The target was the Lipid/polyisoprenoid-binding YceI-like domain-containing protein from Cytophagales.

Target sequence: MVTTQTINTTDSLANFQIKMLSFKKVNGTIGGMQGQINFDPQNLEASSFDVSVALATINTEVAKRDEHLQQADFFDAANHPRISFKSTKITVLGSNYQAIGKLTVRGIAKEVTIPFKCANNRFEGTLELNRADFKVGKVPGFIVGKKVAVTISCIVE

Starting minibinder sequence: DIVKILFKKIFKQLGKLKKLLDAGDPGLEKDIKKVSRKILSLSQKAEKLVKKKKRKGMFGDIVFGMSLDDQIFALQVIKEVMKELINR

Modelled complex:
């Protein structure tokens, strides 16, 4: 049996990057990370992640943009206040790991694979998403890019 | 539709701006800022009109596949980037 580790909500974040007008990179964060982390490198079959972040915490450094991102045509935060990931399998990937599971954004669940490393009570994962797969905004891709680069940093106590 | 005409003008100018930026020529900076100021002006005008449509409840006015809220968001993104190019 793998014990549940406590997420440090204050210091845990999802960072994302997207391009605007094909050339300007915009960085943002989503915090309020909560959930259950069960991880034992000696027992991956019993390990699991069930975590989420709160869209209310979204911060791209532009208040009007952050407000718009929560609206129905984008994240629809009133109906889908959290972005969540629930693992189905955790395996070794080279000297590190990967988590296979369901990522739910805007109520749409897609299977993703998140390579991650774990050291010093810190889980650090990366993934690339296409926001169109989750119907997040209908703005053309040349205005707001469809590729979203995500880095997840989860610190446990 | 005046908003659609404004978006067409904005997209044409964005194409021109992209070519100027891709050239990578420091001698084009004045031209880049000039085009950026034109796009900013067009975007401000368009945003004002789209917000007026929203106040009037004209939610069925789709332009280039964008709802009124997406049109406003797109224009705000465009304005943000143009302001940065003008002020660099």
């Amino acid at each position: 049996m793998v014990t549940t580790q406590t997420i440090n909500t204050t210091d845990s974040l999802a960072n994302f990057q997207i391009k605007m007008l094909s050339f300007k990179k915009v960085n943002g964060t989503i915090g309020g990370m909560q959930g259950q982390i069960n991880f034992d490198p000696q027992n991956l079959e019993a390990s699991s992640f069930d975590v989420s972040v709160a869209l209310a915490t979204i911060n791209t450094e532009v208040a009007k943009r952050d407000e718009h991102l929560q609206q129905a045509d984008f994240f629809d935060a009133a109906n889908h206040p959290r972005i969540s990931f629930k693992s189905t399998k955790i395996t070794v990937l080279g000297s590190n790991y990967q988590a296979i599971g369901k990522l739910t954004v805007r109520g749409i669940a897609k299977e993703v694979t998140i390579p991650f490393k774990c050291a010093n009570n810190r889980f650090e994962g990366t993934l690339e998403l296409n926001r169109a797969d989750f119907k997040v905004g209908k703005v053309p891709g040349f205005i707001v890019g469809k590729k979203v680069a995500v880095t997840i940093s989860c610190i446990v106590e | 539709d005046i908003v659609k005409i404004l978006f067409k003008k904005i997209f044409k100018q964005l194409g021109k701006l992209k070519k100027l930026l891709d050239a990578g020529d420091p001698g084009l900076e004045k031209d880049i800022k000039k085009v950026s100021r034109k796009i900013l002006s067009l975007s401000q005008k368009a945003e004002k009109l789209v917000k007026k449509k929203k106040r009037k409840g004209m939610f069925g006015d789709i332009v280039f596949g964008m709802s009124l809220d997406d049109q406003i968001f797109a224009l705000q993104v465009i304005k943000e980037v143009m302001k940065e190019l003008i002020n660099r």

Nothing was measured at the bench: every structure and every effect on binding described here was computed.

## Candidate 1: D69N/V81I

The D69N/V81I variant was a keeper, predicted to bind better than the starting design, and became the current lead. In the binder's third helix, D69 had sat near target D73, acid beside acid; N69 replaced that likely repulsion with a hydrogen bond. Further along, the larger I81 retained valine's contacts with target M20, L21, F23 and K24, while binder V77 lost target I143 and V144. Charge relief was a plausible cause, but neither edit was tested alone.

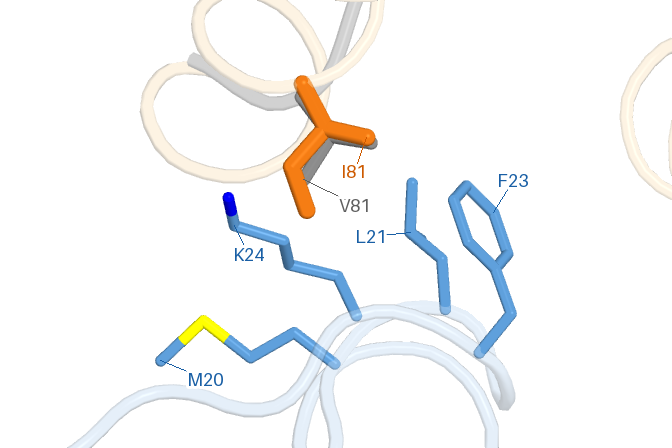
V81I beside target M20, L21, F23 and K24, with the old side chain gray, the new one orange and target residues blue. These views use one predicted model apiece and draw its polar contacts as dashes; the discussion ignores those that don't recur across predictions.

## Candidate 2: N69T

The verdict on N69T was a binder predicted to be equivalent, so the current lead stood. Threonine gave up the hydrogen bond to target D73 and only grazed that residue and Q71. The bond therefore appeared dispensable, suggesting that avoiding a negative charge here might matter more.

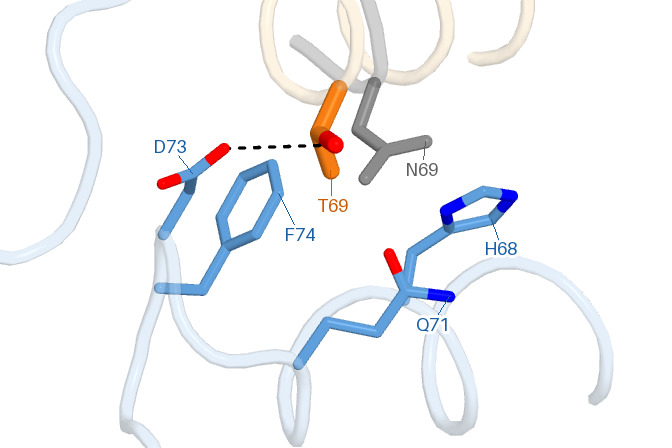
N69T near target H68, Q71, D73 and F74.

## Candidate 3: S67H/N69Y

S67H/N69Y had no appreciable predicted effect on binding and was not kept. Binder S67, in the loop before the third helix, and N69 had both hydrogen-bonded to target D73, which their bulkier replacements only brushed. Binder I78 also shifted from target I143 to target L21. This polar patch seemed to tolerate rings without gaining from them.

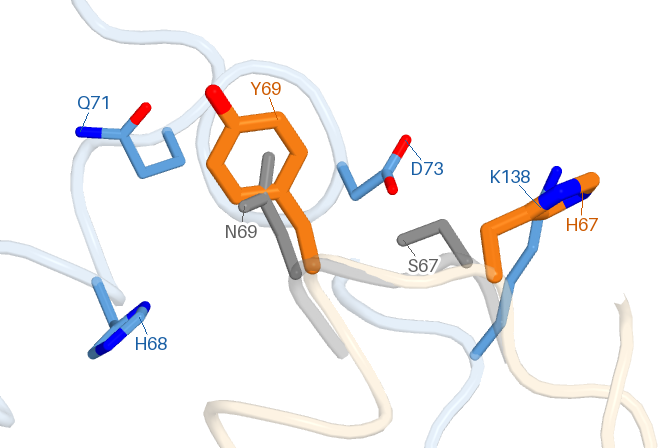
S67H and N69Y near target H68, Q71, D73 and K138.

## Candidate 4: F73Y/I81L

With F73Y/I81L, predicted binding deteriorated sharply relative to the current lead, and both edits were discarded. In the third helix, Y73 still lay against target R65, H68 and F74, and L81 kept isoleucine's partners. Elsewhere, binder D70 lost target V139 and binder A74 lost target I143, while binder L14 gained target F142. A poorly accommodated hydroxyl or leucine's different branching could have disturbed the helix's fit, but the contacts did not explain so large a loss.

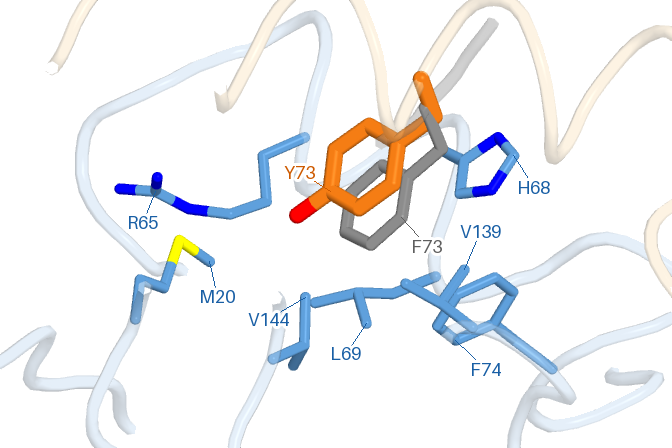
F73Y among target residues including R65, H68, L69 and F74.

## Candidate 5: S67N

The S67N variant brought no predicted gain or loss, and serine stayed. Asparagine preserved the loop's hydrogen bond to target D73, and binder I78 picked up target L21. Together with the earlier histidine, this suggested a permissive position.

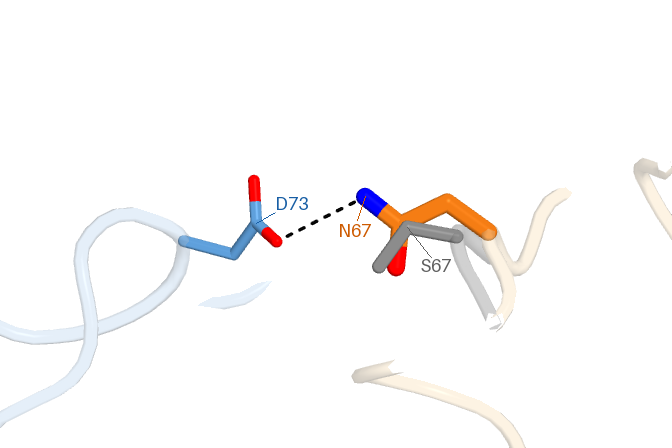
S67N beside target D73.

## Candidate 6: L21Q/F73I

For L21Q/F73I, the computed verdict was an impaired binder, which was set aside. Binder L21, in the first helix, had rested on target F23, whereas the polar glutamine hardly reached it. Binder I73 held target H68 and F74 but lost R65, perhaps because a short, branched side chain could not span the same surface as a ring. Either loss of packing could have been responsible.

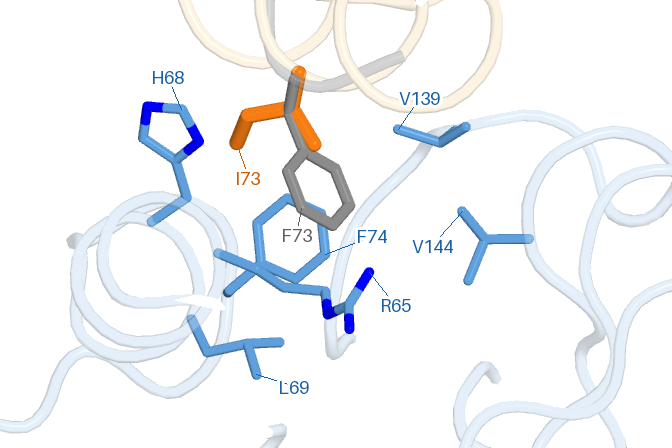
F73I among target R65, H68, L69, F74, V139 and V144.

## Candidate 7: N69Y/D70F

N69Y/D70F was strongly unfavorable for predicted binding and was rejected. Binder N69 had hydrogen-bonded to target D73, and binder D70 had lain against target V139. The variant could not be placed reliably on the target, so its contacts were unknown. Since Y69 had been tolerated in another pairing, suspicion fell on the bulky, nonpolar F70, although that edit was not isolated.

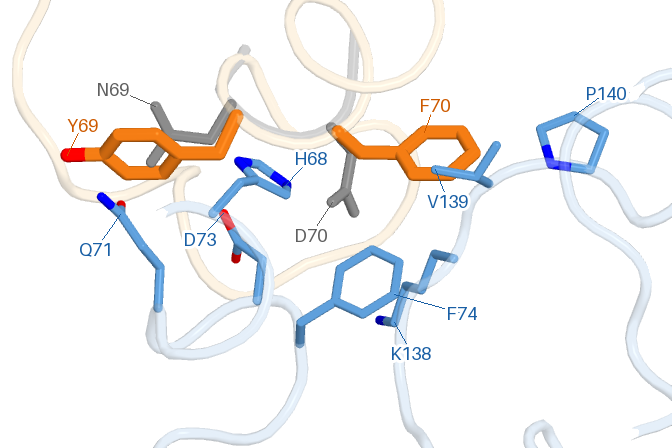
D70F and N69Y laid onto the earlier design's pose, near target residues including D73, F74, K138 and V139.

## Candidate 8: F73Y/A74T

With F73Y/A74T, modelled binding fell far below that of the current lead, which stayed in place. Binder Y73 kept target H68 and F74 but lost R65, and binder T74 touched target I143 as alanine had. Binder M66 and I78 lost target V139 and I143, respectively, while binder K18 gained target S22. Threonine may have crowded a close-fitting hydrophobic spot. Tyrosine had now featured in two large losses, though always with another edit.

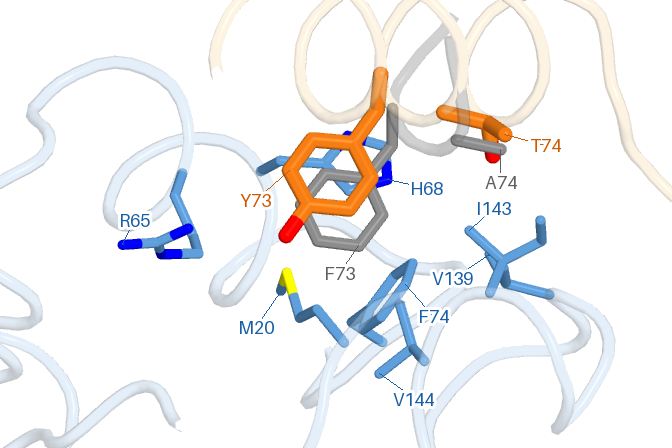
F73Y and A74T beside target residues including R65, H68, F74 and I143.

## Candidate 9: K18W/Q76D

The K18W/Q76D variant was a keeper, expected to bind better, and became the current lead. Neither original residue had made a steady target contact. In the first helix, W18 settled against target L21, S22 and F142 and hydrogen-bonded to the backbone of that leucine, using both the broad ring surface and the polar capacity of tryptophan. In the third helix, D76 formed a salt bridge with target K64 and a hydrogen bond with target H68, placing an acid against a basic stretch. Both edits added plausible interactions, so the credit could not be divided.

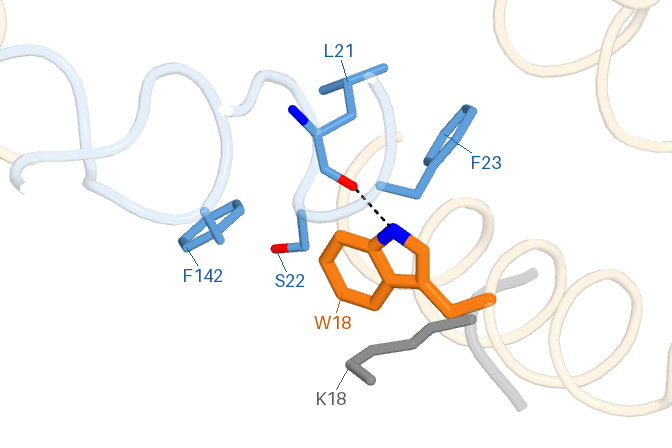
K18W beside target L21, S22, F23 and F142.

## Candidate 10: L14V/F73L

The verdict on L14V/F73L was impaired predicted binding, and neither edit was retained. In the first helix, the shorter V14 no longer held target L21, and binder W18 stopped packing there too. Binder L73 kept target H68 and F74 but lost R65 and V144, while binder E80 lost target V62. Both replacements were hydrophobic, so size and shape probably mattered at one or both sites.

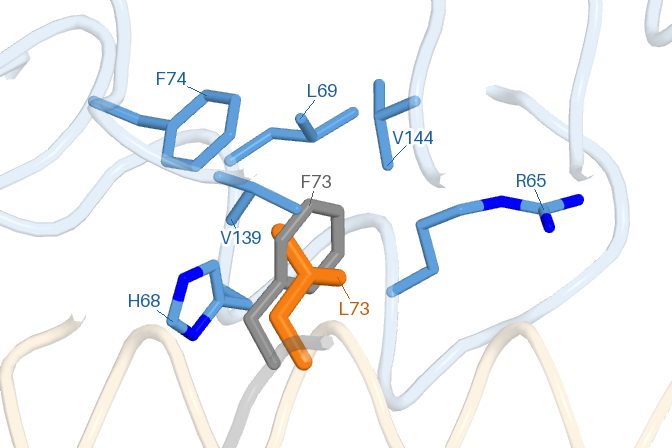
F73L among target R65, H68, L69, F74, V139 and V144.

## Candidate 11: G65S

G65S was neutral for predicted binding and was not adopted. This binder loop position only skimmed target K138, whether glycine or serine occupied it. The added hydroxyl apparently found no useful partner.

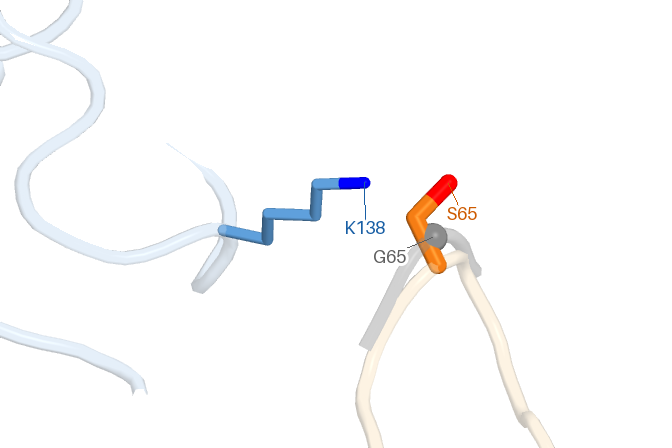
G65S near target K138.

## Candidate 12: I81V/L85I

With I81V/L85I, computed binding persisted essentially unchanged, and the current lead stood. Binder V81 lost target M20 but kept L21, F23 and K24. Near the end of the same helix, I85 made only glancing contact with target F23, where leucine had packed. Binder V77 regained target I143, possibly compensating, while binder E80 lost target V62. This end of the helix seemed tolerant of modest aliphatic changes.

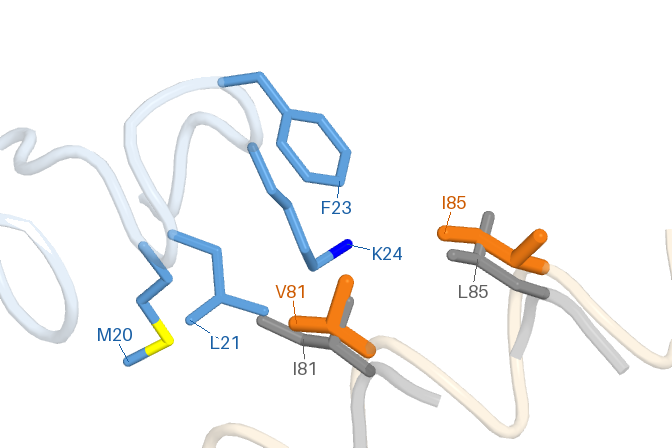
I81V and L85I beside target M20, L21, F23 and K24.

## Candidate 13: L21E/N69H

The L21E/N69H variant was one to drop, predicted to bind far worse. Binder E21 still lay on target F23, while binder H69 traded the hydrogen bond to target D73 for contact with Q71. Losing that bond had been tolerated before, so the likelier cost was a carboxylate pressed against a nonpolar ring, though histidine could have contributed.

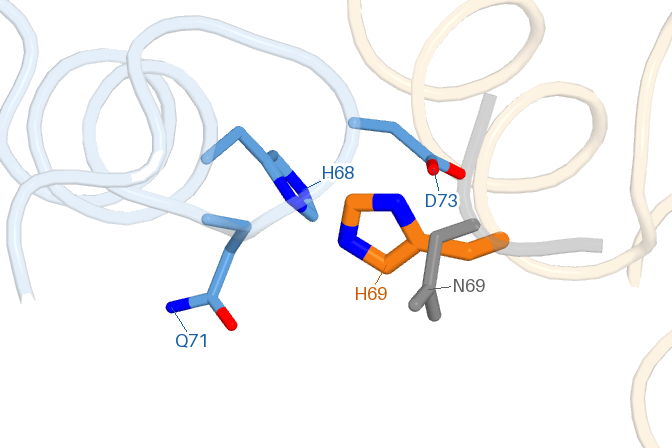
N69H near target H68, Q71 and D73.

## Candidate 14: M66F/N69K

For M66F/N69K, the modelled verdict was an impaired binder, and it was not carried forward. In the binder loop, flexible M66 had covered target V139 and P140, whereas the rigid ring met only P140. Binder K69 scarcely reached target D73 and formed no salt bridge despite its opposite charge. Binder F11 and A74 also lost target I143, and binder L14 lost target L21, suggesting a wider disturbance of the fit.

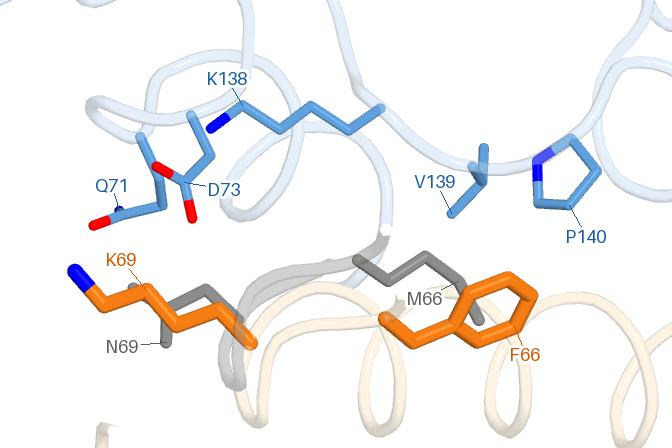
M66F and N69K near target Q71, D73, K138, V139 and P140.

## Candidate 15: L14E

L14E was strongly unfavorable in the prediction and was discarded. Leucine had packed against target L21, which glutamate merely brushed. One helical turn away, binder W18 lost both its backbone hydrogen bond to target L21 and its packing against target L21 and F142. As a lone edit, this gave clearer evidence that an acid did not suit the patch, and suggested that L14 helped seat the tryptophan.

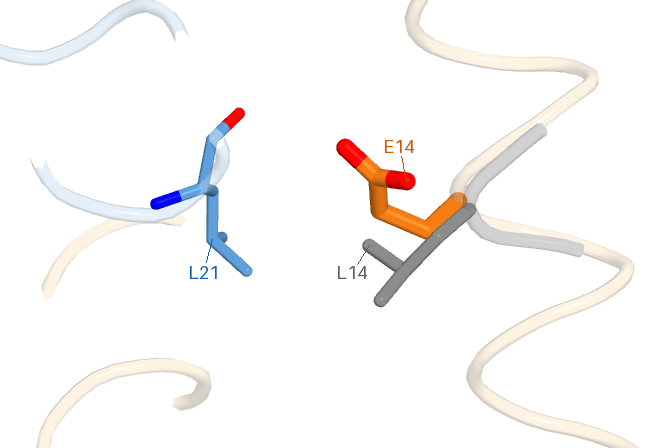
L14E beside target L21.

## Candidate 16: D70E

With D70E, predicted binding improved relative to the current lead, which this candidate replaced. Binder D70 had touched target V139. Glutamate kept that contact, added packing against target D73, F74 and K138, and hydrogen-bonded to the K138 backbone. Binder I72 also gained target H68 and binder F73 gained target L69, though binder E80 lost target V62. The like charge of target D73 remained nearby, so the benefit probably came from the reach of the extra methylene.

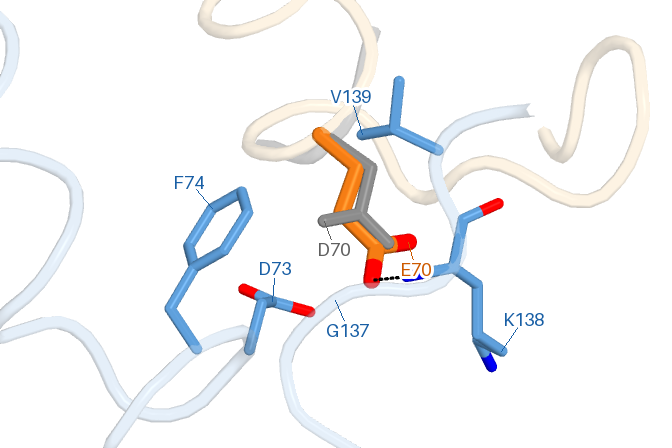
D70E among target D73, F74, G137, K138 and V139.

## Candidate 17: F11E/M66L

The F11E/M66L variant was a drop, with weaker predicted binding. In the first helix, F11 had covered target F142 and I143, but glutamate kept only F142. Binder L66 retained target V139 and P140 and added K138. Target V139 passed from binder E70 to binder F73, binder I81 lost target M20, and binder K79 no longer sat near the like charge of target K64. Putting a charge on a hydrophobic loop seemed the likelier fault, but the edits were not separated.

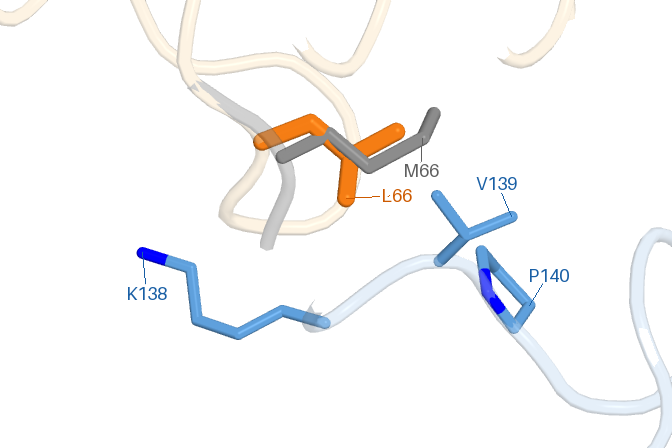
M66L beside target K138, V139 and P140.

## The resulting design

Candidate 16 was the best overall. It carried K18W/D69N/D70E/Q76D/V81I and was predicted to bind far better than the starting design, with a confidently modelled interface.

Final sequence: DIVKILFKKIFKQLGKLWKLLDAGDPGLEKDIKKVSRKILSLSQKAEKLVKKKKRKGMFGDIVFGMSLNEQIFALDVIKEIMKELINR

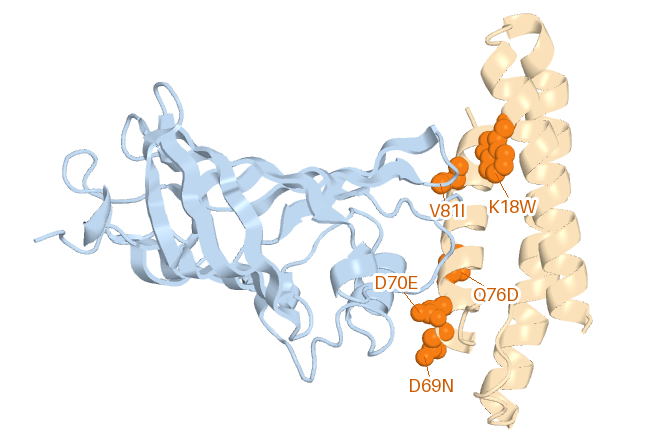
The whole final complex, with the target pale blue, the binder pale orange and side chains that differed from the start as orange spheres.

## What the predictions favored

The predictions favored hydrophobic coverage of the target's M20–F23 and V139–V144 stretches. On the binder, this came from F11, L14, W18 and L21 in the first helix, M66 in the loop, and A74, V77, I78 and I81 in the third helix. Phenylalanine appeared best at binder position 73, against target R65, H68, L69, F74 and V144. Every candidate with tyrosine, isoleucine or leucine there fared worse, although each carried a second edit.

Around that surface, the favored binder had glutamate at 70 to reach the target K138 backbone, aspartate at 76 facing target K64 and H68, and a neutral residue at 69 beside target D73. Only the glutamate's benefit was isolated. Binder positions 65, 67 and 85 offered some latitude, and either isoleucine or valine served at 81.

The predictions argued against acids on the hydrophobic face of the binder's first helix, most clearly at 14 and more tentatively at 11 and 21. Paired edits also cautioned against shortening L14, enlarging A74, or placing phenylalanine at binder positions 66 or 70.